# Learning from a computed binder series against an extensin family protein

The target is an extensin family protein from Fodinicurvata, and the sequence shown may be one domain of it.

Target sequence: MRHLAILSALVLASCAGPQRDPARDMPPVSTERFNGVTIAELARNTEVCRAAFSLSHLEGRLLEHRPLQGGCGISNGVEVERTSISLNKEFRSTCQLAATFSVFEEKILQPAAERHFDQPVSRIDHWGTYACRNRNNRQAGSRSEHALANAIDIAGFRLQDGRSITVREDWNAGGSKEAFLREVHQGACQLFQGVIGPDGDRHHHDHFHFDMGRWRFCR

Starting binder sequence: SKLKKFIKELKKKFEEEKIPKHHQALLMFVIKFGVEEGESFEEIKSEVTSLFDKILRAREKVERELREVERNDGLSEEQKRRRRRRLNDNFYS

Folding the sequences together gives this model.
Amino acid sequence: MRHLAILSALVLASCAGPQRDPARDMPPVSTERFNGVTIAELARNTEVCRAAFSLSHLEGRLLEHRPLQGGCGISNGVEVERTSISLNKEFRSTCQLAATFSVFEEKILQPAAERHFDQPVSRIDHWGTYACRNRNNRQAGSRSEHALANAIDIAGFRLQDGRSITVREDWNAGGSKEAFLREVHQGACQLFQGVIGPDGDRHHHDHFHFDMGRWRFCR
Amino acid sequence: SKLKKFIKELKKKFEEEKIPKHHQALLMFVIKFGVEEGESFEEIKSEVTSLFDKILRAREKVERELREVERNDGLSEEQKRRRRRRLNDNFYS
Repeated sequence: MRHLAILSALVLASCAGPQRDPARDMPPVSTERFNGVTIAELARNTEVCRAAFSLSHLEGRLLEHRPLQGGCGISNGVEVERTSISLNKEFRSTCQLAATFSVFEEKILQPAAERHFDQPVSRIDHWGTYACRNRNNRQAGSRSEHALANAIDIAGFRLQDGRSITVREDWNAGGSKEAFLREVHQGACQLFQGVIGPDGDRHHHDHFHFDMGRWRFCR
Repeated sequence: SKLKKFIKELKKKFEEEKIPKHHQALLMFVIKFGVEEGESFEEIKSEVTSLFDKILRAREKVERELREVERNDGLSEEQKRRRRRRLNDNFYS
């Protein structure tokens, strides 16, 4: 009885388990580099990031500087037309977002696809980067980063064999598709500053949010 | 020091190869950052050399793409001018 009570208390503590706390699970700041520039320095040094972008395999262009209008806009950004993976559409973003996205494709996304499916991702379906919505919004991290095109929303992936994986359908579906999405989400937290997935809040039940803002969170 | 000699040689190559100013700044940044992080001379030299080679290959790619634009009879002269400007601005700006 005494030993069973002690084991039951320990099991209850273990069964209560760690509450999901994305901020607590935040990995160390990445040491990965994009053409000689670490992920951390991409965000600190826009001109160095743009020089590094000009050397990448990313097909696109440097955007001219434009002042923000009402706290919205893309300052010192880039346009990405193609990557090593097809996109459902082009996007315009800050340089650091585009550069980090390229590292994410190489270091997180494709290795995860190989592990779970023995094949690469052939297309990424995203919902865009820029949105000047609710400029007075108090949800500063996620929404203000879209106002600067410093965030991207990812809805799904297509494998080389034509199978689709979507955040909405597959996040809780079990099997390899769920395992893949969970690994992709966790891996994104190694590279991006802010990451929100379906477990972070109900507004993200059908996509991932990745941003290069100044606040680090992994939800 | 070895690093000072390497930087002197690198700057001479910047002039000889007409490396754009922003690519020169990137290479100097990588050196400065490597020193601040305690990287060895050989690590810094390897990174900078690799990145310098990437710059030269990016130039070759831009020059090849410019020739392809010139040869593309399906483009109007205005379309050719816009594509040439974009290619030049992305690398030579």

None of these binders has been made or tested: the structures are computed models, and every effect on binding is a prediction.

## Round 1: E47→H and R86→Y

Two charged binder residues changed together. E47, on helix 3, formed a salt bridge with target R33. R86, on helix 4, paired with target E81 and packed on target R61, although that placed two positive charges close together.

What was modeled here was the E47→H, R86→Y pair, and it appeared to impair binding to the target. The starting design therefore remained the working design. H47 made no steady contact with the target, while Y86 packed on G60 and hydrogen-bonded to its backbone. A likely reason is that two salt bridges were lost and one new hydrogen bond did not make up for them, though the pair cannot say which loss mattered more.

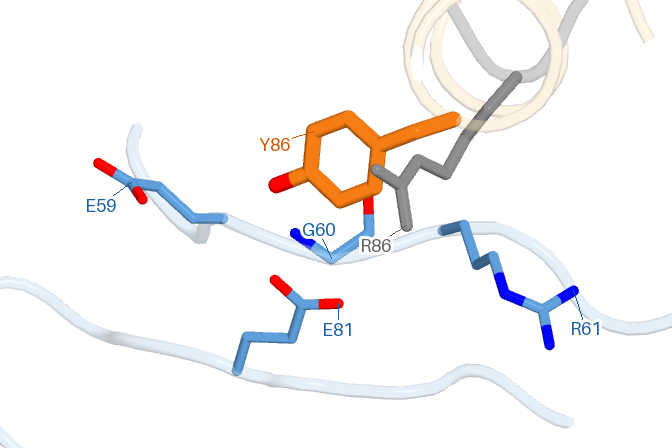
Close-up of R86→Y, with the old side chain in gray, the new one in orange and target residues E59, G60, R61 and E81 in blue. The close-ups each come from a single predicted structure, whose polar contacts are dashed; the text counts only contacts that most of the models share.

## Round 2: L26→P and L51→M

L26, on helix 2, packed on target A51 and A52. L51, on helix 3, packed on target N35. Both are greasy side chains, and both were replaced at once.

Grafting L26→P and L51→M onto the working design greatly loosened its predicted grip on the target, so neither was kept. The model no longer placed either residue reliably, which leaves no new contacts to interpret. Proline disrupts helices, and that probably contributed, but the two mutations were not separated.

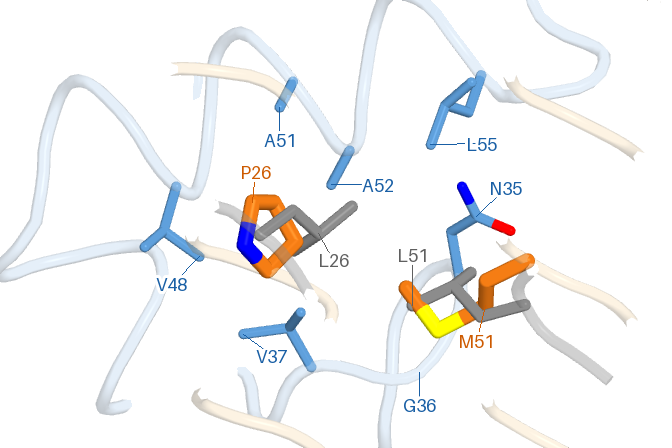
Close-up of L26→P and L51→M, with target residues N35, G36, V37, V48, A51, A52 and L55.

## Round 3: F29→Y

F29, on helix 2, packed on target E41 and V48. The mutation kept the aromatic ring and added a hydroxyl group.

According to the prediction, F29→Y made the binder better at holding the target, and Y29 was carried forward. The new side chain packed on V37, E41 and V48 and hydrogen-bonded to T38. Elsewhere, the salt bridge from binder E39 to target R33 and the packing of L51 on N35 disappeared. The added polar group, beside a polar threonine, probably outweighed those losses.

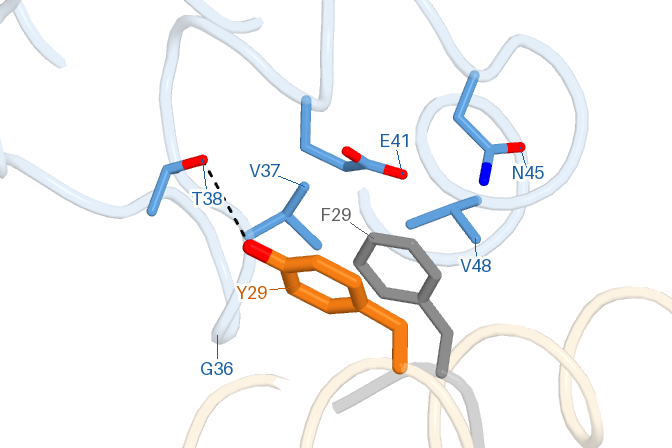
Close-up of F29→Y, with target residues G36, V37, T38, E41, N45 and V48.

## Round 4: R86→K

This mutation returned to R86, which still packed on target R61 and paired with target E81. Lysine kept the positive charge on a slimmer side chain.

What was modeled this time was R86→K alone, and it appeared to impair binding to the target. R86 stayed. K86 kept the salt bridge to E81 but no longer packed on R61. Charge alone was apparently not enough, and the larger arginine head group probably earned its place through the packing as well.

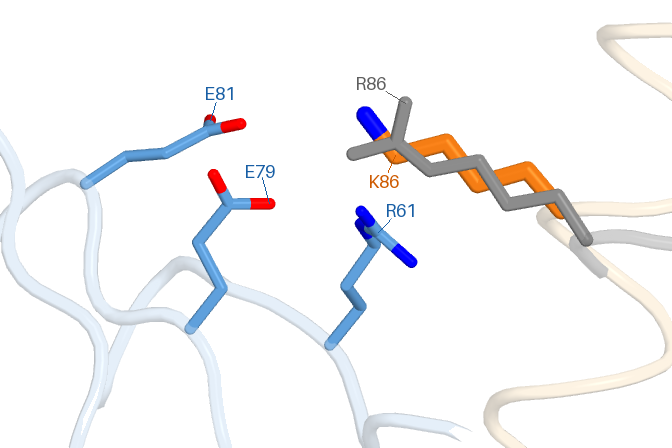
Close-up of R86→K, with target residues R61, E79 and E81.

## Round 5: E47→P and L51→I

Both mutations fell on helix 3. Binder E47 held its salt bridge to target R33, while L51 made only marginal contact with N35.

Grafting E47→P and L51→I onto the working design greatly loosened its predicted grip on the target, and both were dropped. P47 had no steady contact, and I51 only grazed L55. Binder D89 gained packing on R61, but Y29 lost its hydrogen bond to T38. Losing a charged partner for R33 and putting a proline in a helix are both plausible causes; the contribution of L51→I is unresolved.

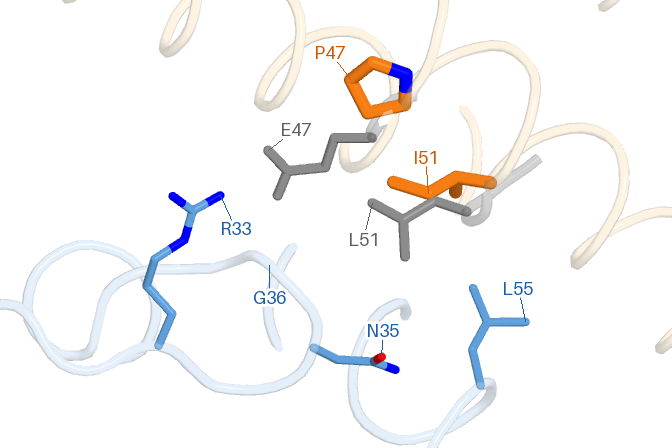
Close-up of E47→P and L51→I, with target residues R33, N35, G36 and L55.

## Round 6: H23→F and S50→G

H23, on helix 2, packed on target A51 and L55 and hydrogen-bonded to S54. S50, on helix 3, had no steady contact with the target.

According to the prediction, H23→F with S50→G made the binder better at holding the target, and both were carried forward. F23 packed on A51, S54 and L55, giving up the side-chain hydrogen bond, while the backbone of binder N90 gained one to S54. G50 still touched nothing. A greasy ring suits the alanine and leucine here, which may explain the gain, but S50→G was never tested apart from it.

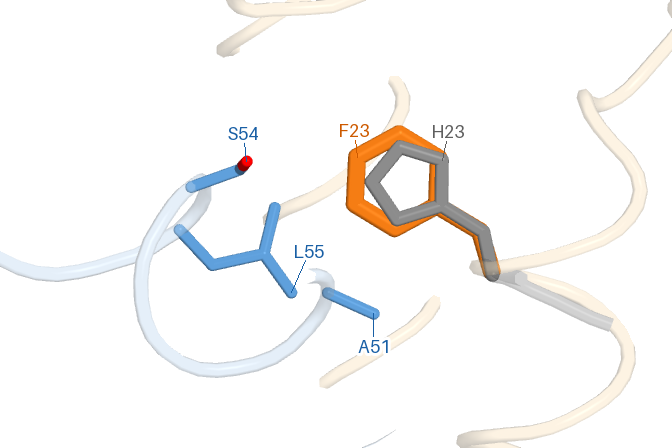
Close-up of H23→F, with target residues A51, S54 and L55.

## Round 7: F33→M

In the working design, binder F33, on helix 2, packed on target R33 and T38. Methionine is also nonpolar, but flexible and without a ring.

What was modeled now was F33→M, and it appeared to impair binding to the target severely. F33 was retained. M33 made only faint contact with R33 and T38, and N90 lost its packing on R61. Binder E37 did gain a salt bridge to target R33, evidently too little to compensate. The likely reason is the loss of the flat aromatic surface.

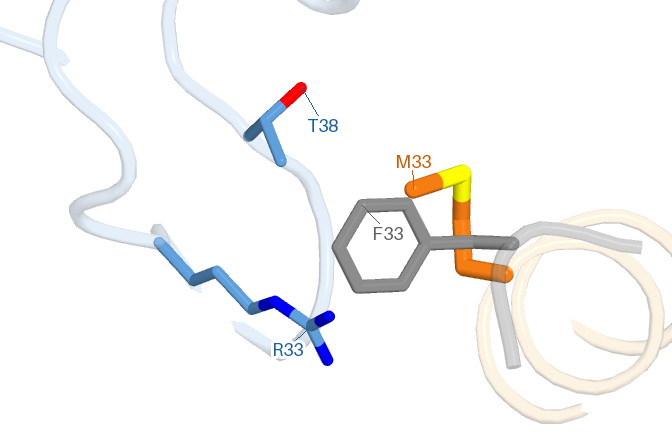
Close-up of F33→M, with target residues R33 and T38.

## Round 8: Y29→F

This mutation took Y29 back to the original phenylalanine, now in a design that also carried F23 and G50. Y29 packed on target V37, E41 and V48 and hydrogen-bonded to T38.

Grafting Y29→F onto the working design greatly loosened its predicted grip on the target, so Y29 stayed. F29 packed on V37 and E41 only. Binder L26 gained packing on A52, and E39 regained its salt bridge to R33, yet neither rescued the design. Together with round 3, this suggests that the tyrosine hydroxyl is worth keeping.

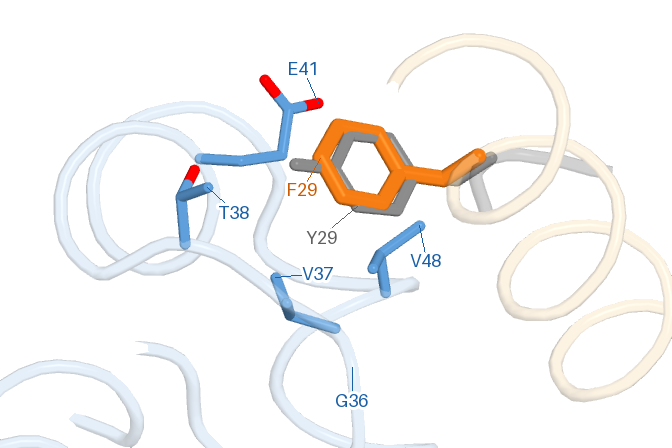
Close-up of Y29→F, with target residues G36, V37, T38, E41 and V48.

## Round 9: Y29→V and A58→G

Y29 was changed again, this time to a small branched side chain. A58, on helix 3, came with it and made only slight contact with target L55.

According to the prediction, Y29→V with A58→G made the binder worse at holding the target, and neither was kept. V29 still packed on V37, E41 and V48 but had no hydrogen bond to T38, and G58 touched nothing. Binder F33 shifted its packing from R33 and T38 to E41. The missing polar group at position 29 is again a reasonable explanation, although A58→G may have added to the harm.

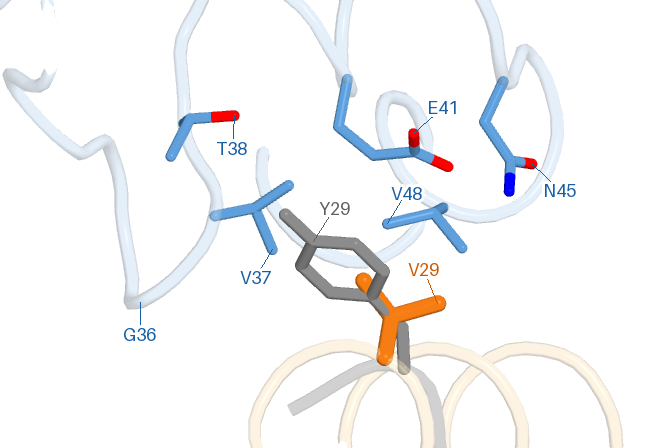
Close-up of Y29→V, with target residues G36, V37, T38, E41, N45 and V48.

## Round 10: L26→F and N90→D

L26 packed on target A51. N90, on helix 4, packed on target R61, and its backbone hydrogen-bonded to S54.

What was modeled in this round was L26→F together with N90→D, and it appeared to leave binding to the target about unchanged. The working design stayed as it was. F26 packed widely, on N35, V37, V48, A51, A52 and L55. D90, however, barely met L62, and Y29 exchanged its hydrogen bond to T38 for one to E41. The gains and losses may have offset each other, but the pair does not show what either mutation does alone.

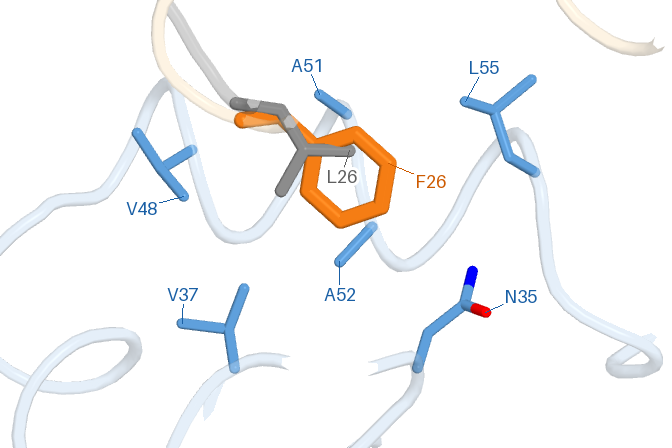
Close-up of L26→F, with target residues N35, V37, V48, A51, A52 and L55.

## Round 11: F33→M and K54→R

F33→M was tried again, now with K54→R on helix 3. F33 packed on target R33 and T38, and K54 hydrogen-bonded to N35.

Grafting F33→M and K54→R onto the working design loosened its predicted grip on the target, and both were rejected. M33 barely met R33, while R54 hydrogen-bonded to the backbone of L55 instead of to N35. The salt bridge from binder E47 to target R33 also vanished. Since F33→M was harmful alone, it probably accounts for much of the loss; the effect of K54→R remains open.

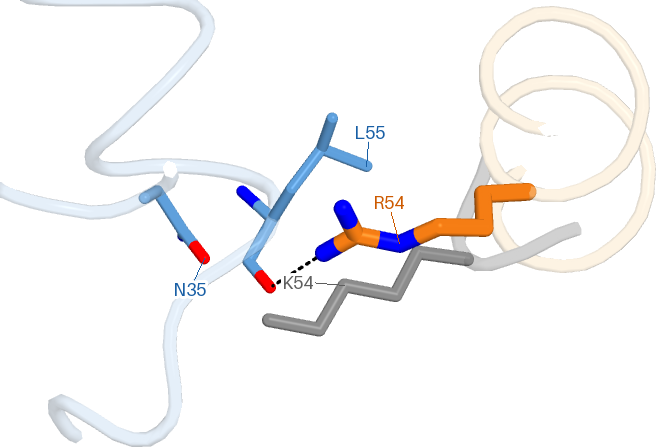
Close-up of K54→R, with target residues N35 and L55.

## Round 12: H22→K and F33→Y

H22, on helix 2, packed on target E47 and A51. F33 packed on target R33 and T38. The mutations brought in a positively charged side chain and a tyrosine.

According to the prediction, H22→K with F33→Y made the binder better at holding the target, and both were carried forward. K22 and Y33 packed on the same residues as their predecessors, so the contacts do not explain the gain. A positive charge near target E47 may help, and Y33 keeps the aromatic ring, but the two effects were not separated.

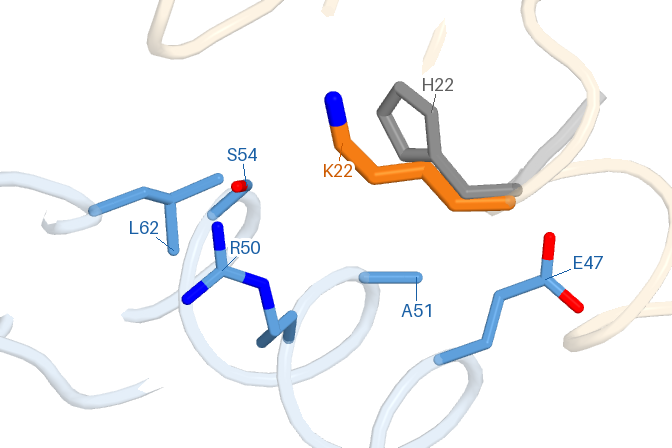
Close-up of H22→K, with target residues E47, R50, A51, S54 and L62.

## Round 13: D89→Q

D89, on helix 4, made only marginal contact with target L62. Glutamine removed its negative charge and lengthened the side chain.

What was modeled here was D89→Q, and it appeared to leave binding to the target about unchanged. D89 was kept. Q89 packed on L62, but a polar side chain probably gains little against a leucine.

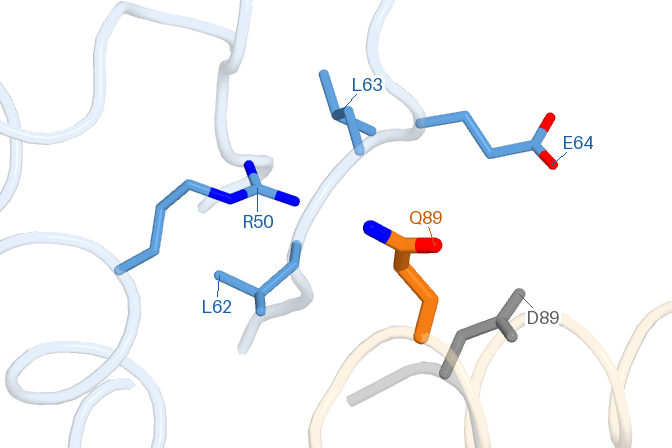
Close-up of D89→Q, with target residues R50, L62, L63 and E64.

## Round 14: I55→V

I55, on helix 3, packed on target L55. Valine is slightly smaller but equally nonpolar.

Grafting I55→V onto the working design left its predicted grip on the target about the same, and I55 was kept. V55 still packed on L55, which fits so conservative a swap.

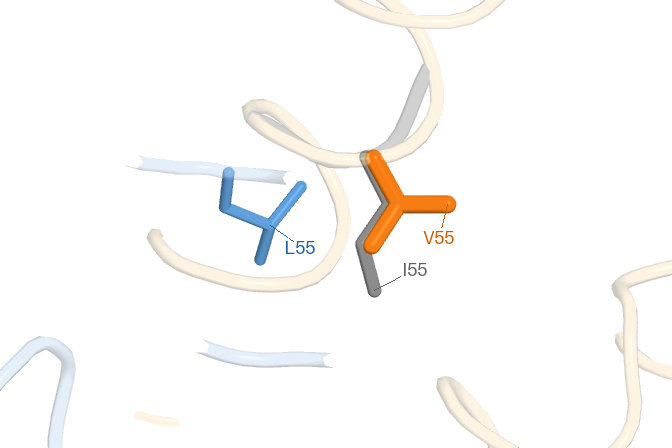
Close-up of I55→V, with target residue L55.

## Round 15: K22→L and F23→I

These neighbors on helix 2 had both arrived in earlier rounds. K22 packed on target E47 and A51, and F23 on A51, S54 and L55.

According to the prediction, K22→L with F23→I made the binder far worse at holding the target, so K22 and F23 stayed. Neither new side chain was placed reliably, so there are no contacts to compare. Losing a positive charge near E47 and an aromatic ring over A51 and L55 may both have hurt, in unknown proportion.

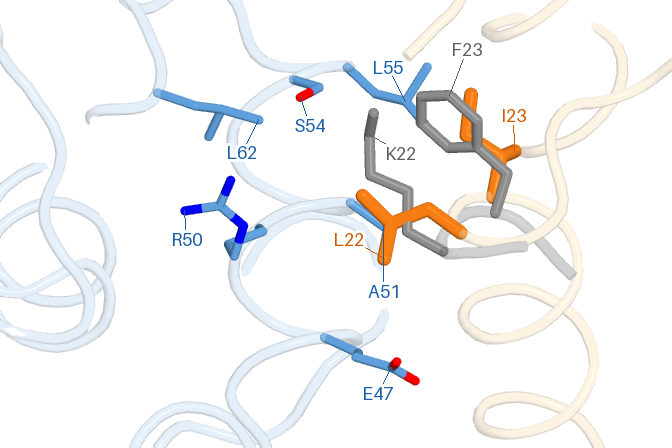
Close-up of K22→L and F23→I, with target residues E47, R50, A51, S54, L55 and L62.

## Round 16: E47→K

Binder E47, which formed the salt bridge to target R33, was replaced by a residue of opposite charge.

What was modeled was E47→K alone, and it appeared to impair binding to the target. E47 was kept. K47 sat near R33 with a like charge, and binder V30 lost its packing on G36. K22 gained packing on L62, and Y29 hydrogen-bonded to the backbone of T38, without making up the difference. Repulsion between the two positive charges is the likely reason.

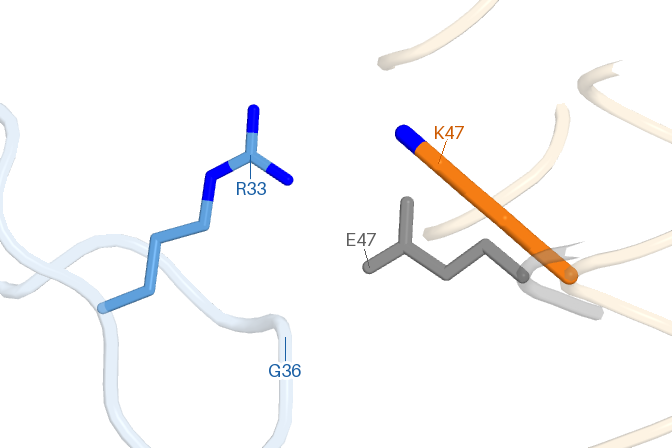
Close-up of E47→K, with target residues R33 and G36.

## The final design

The best design was the one reached in round 12. It carries H22→K, H23→F, F29→Y, F33→Y and S50→G, and it is predicted to bind far better than the starting design.

Final binder sequence: SKLKKFIKELKKKFEEEKIPKKFQALLMYVIKYGVEEGESFEEIKSEVTGLFDKILRAREKVERELREVERNDGLSEEQKRRRRRRLNDNFYS

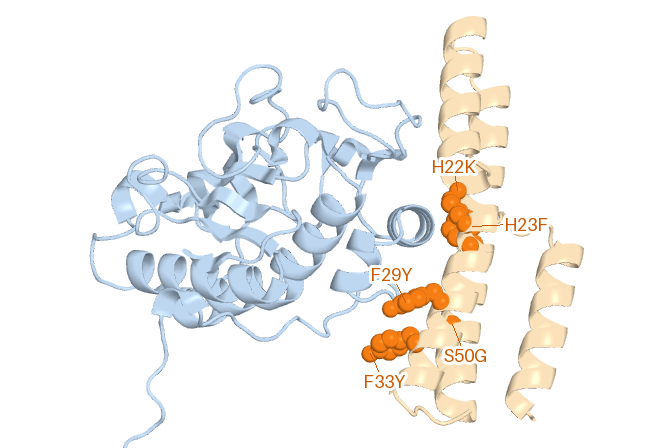
The whole final complex, with the target in pale blue, the binder in pale orange and the side chains that differ from the start as orange spheres.

## What this target wants from a binder

The predictions favor a helix 2 that presents aromatic rings with well-placed polar groups. Position 29 gives the clearest lesson: tyrosine did better than phenylalanine in two backgrounds, and valine, tested alongside another mutation, also did worse. At position 33 an aromatic residue is favored over methionine; tyrosine arrived with H22→K, so its edge over phenylalanine is unproven. Phenylalanine at 23 suits the patch around target A51 and L55, and lysine at 22 suits the neighborhood of target E47, though both were only tested in pairs.

Charge matters at two further positions. Position 47 favors a glutamate facing target R33, and lysine there was worse. Position 86 favors arginine, which can pair with target E81 and also pack on R61; lysine offered only the first.

Position 55 needs a nonpolar side chain, and isoleucine and valine looked interchangeable. Position 89 tolerated a change with little effect. Positions 26, 51, 54 and 90 remain less certain because they changed only in combination.

The predictions advise against proline in these helices, since both pairs containing it fared much worse, and against placing a positive charge at position 47. They also caution against counting contacts: several losing designs gained new ones while giving up a better-matched interaction.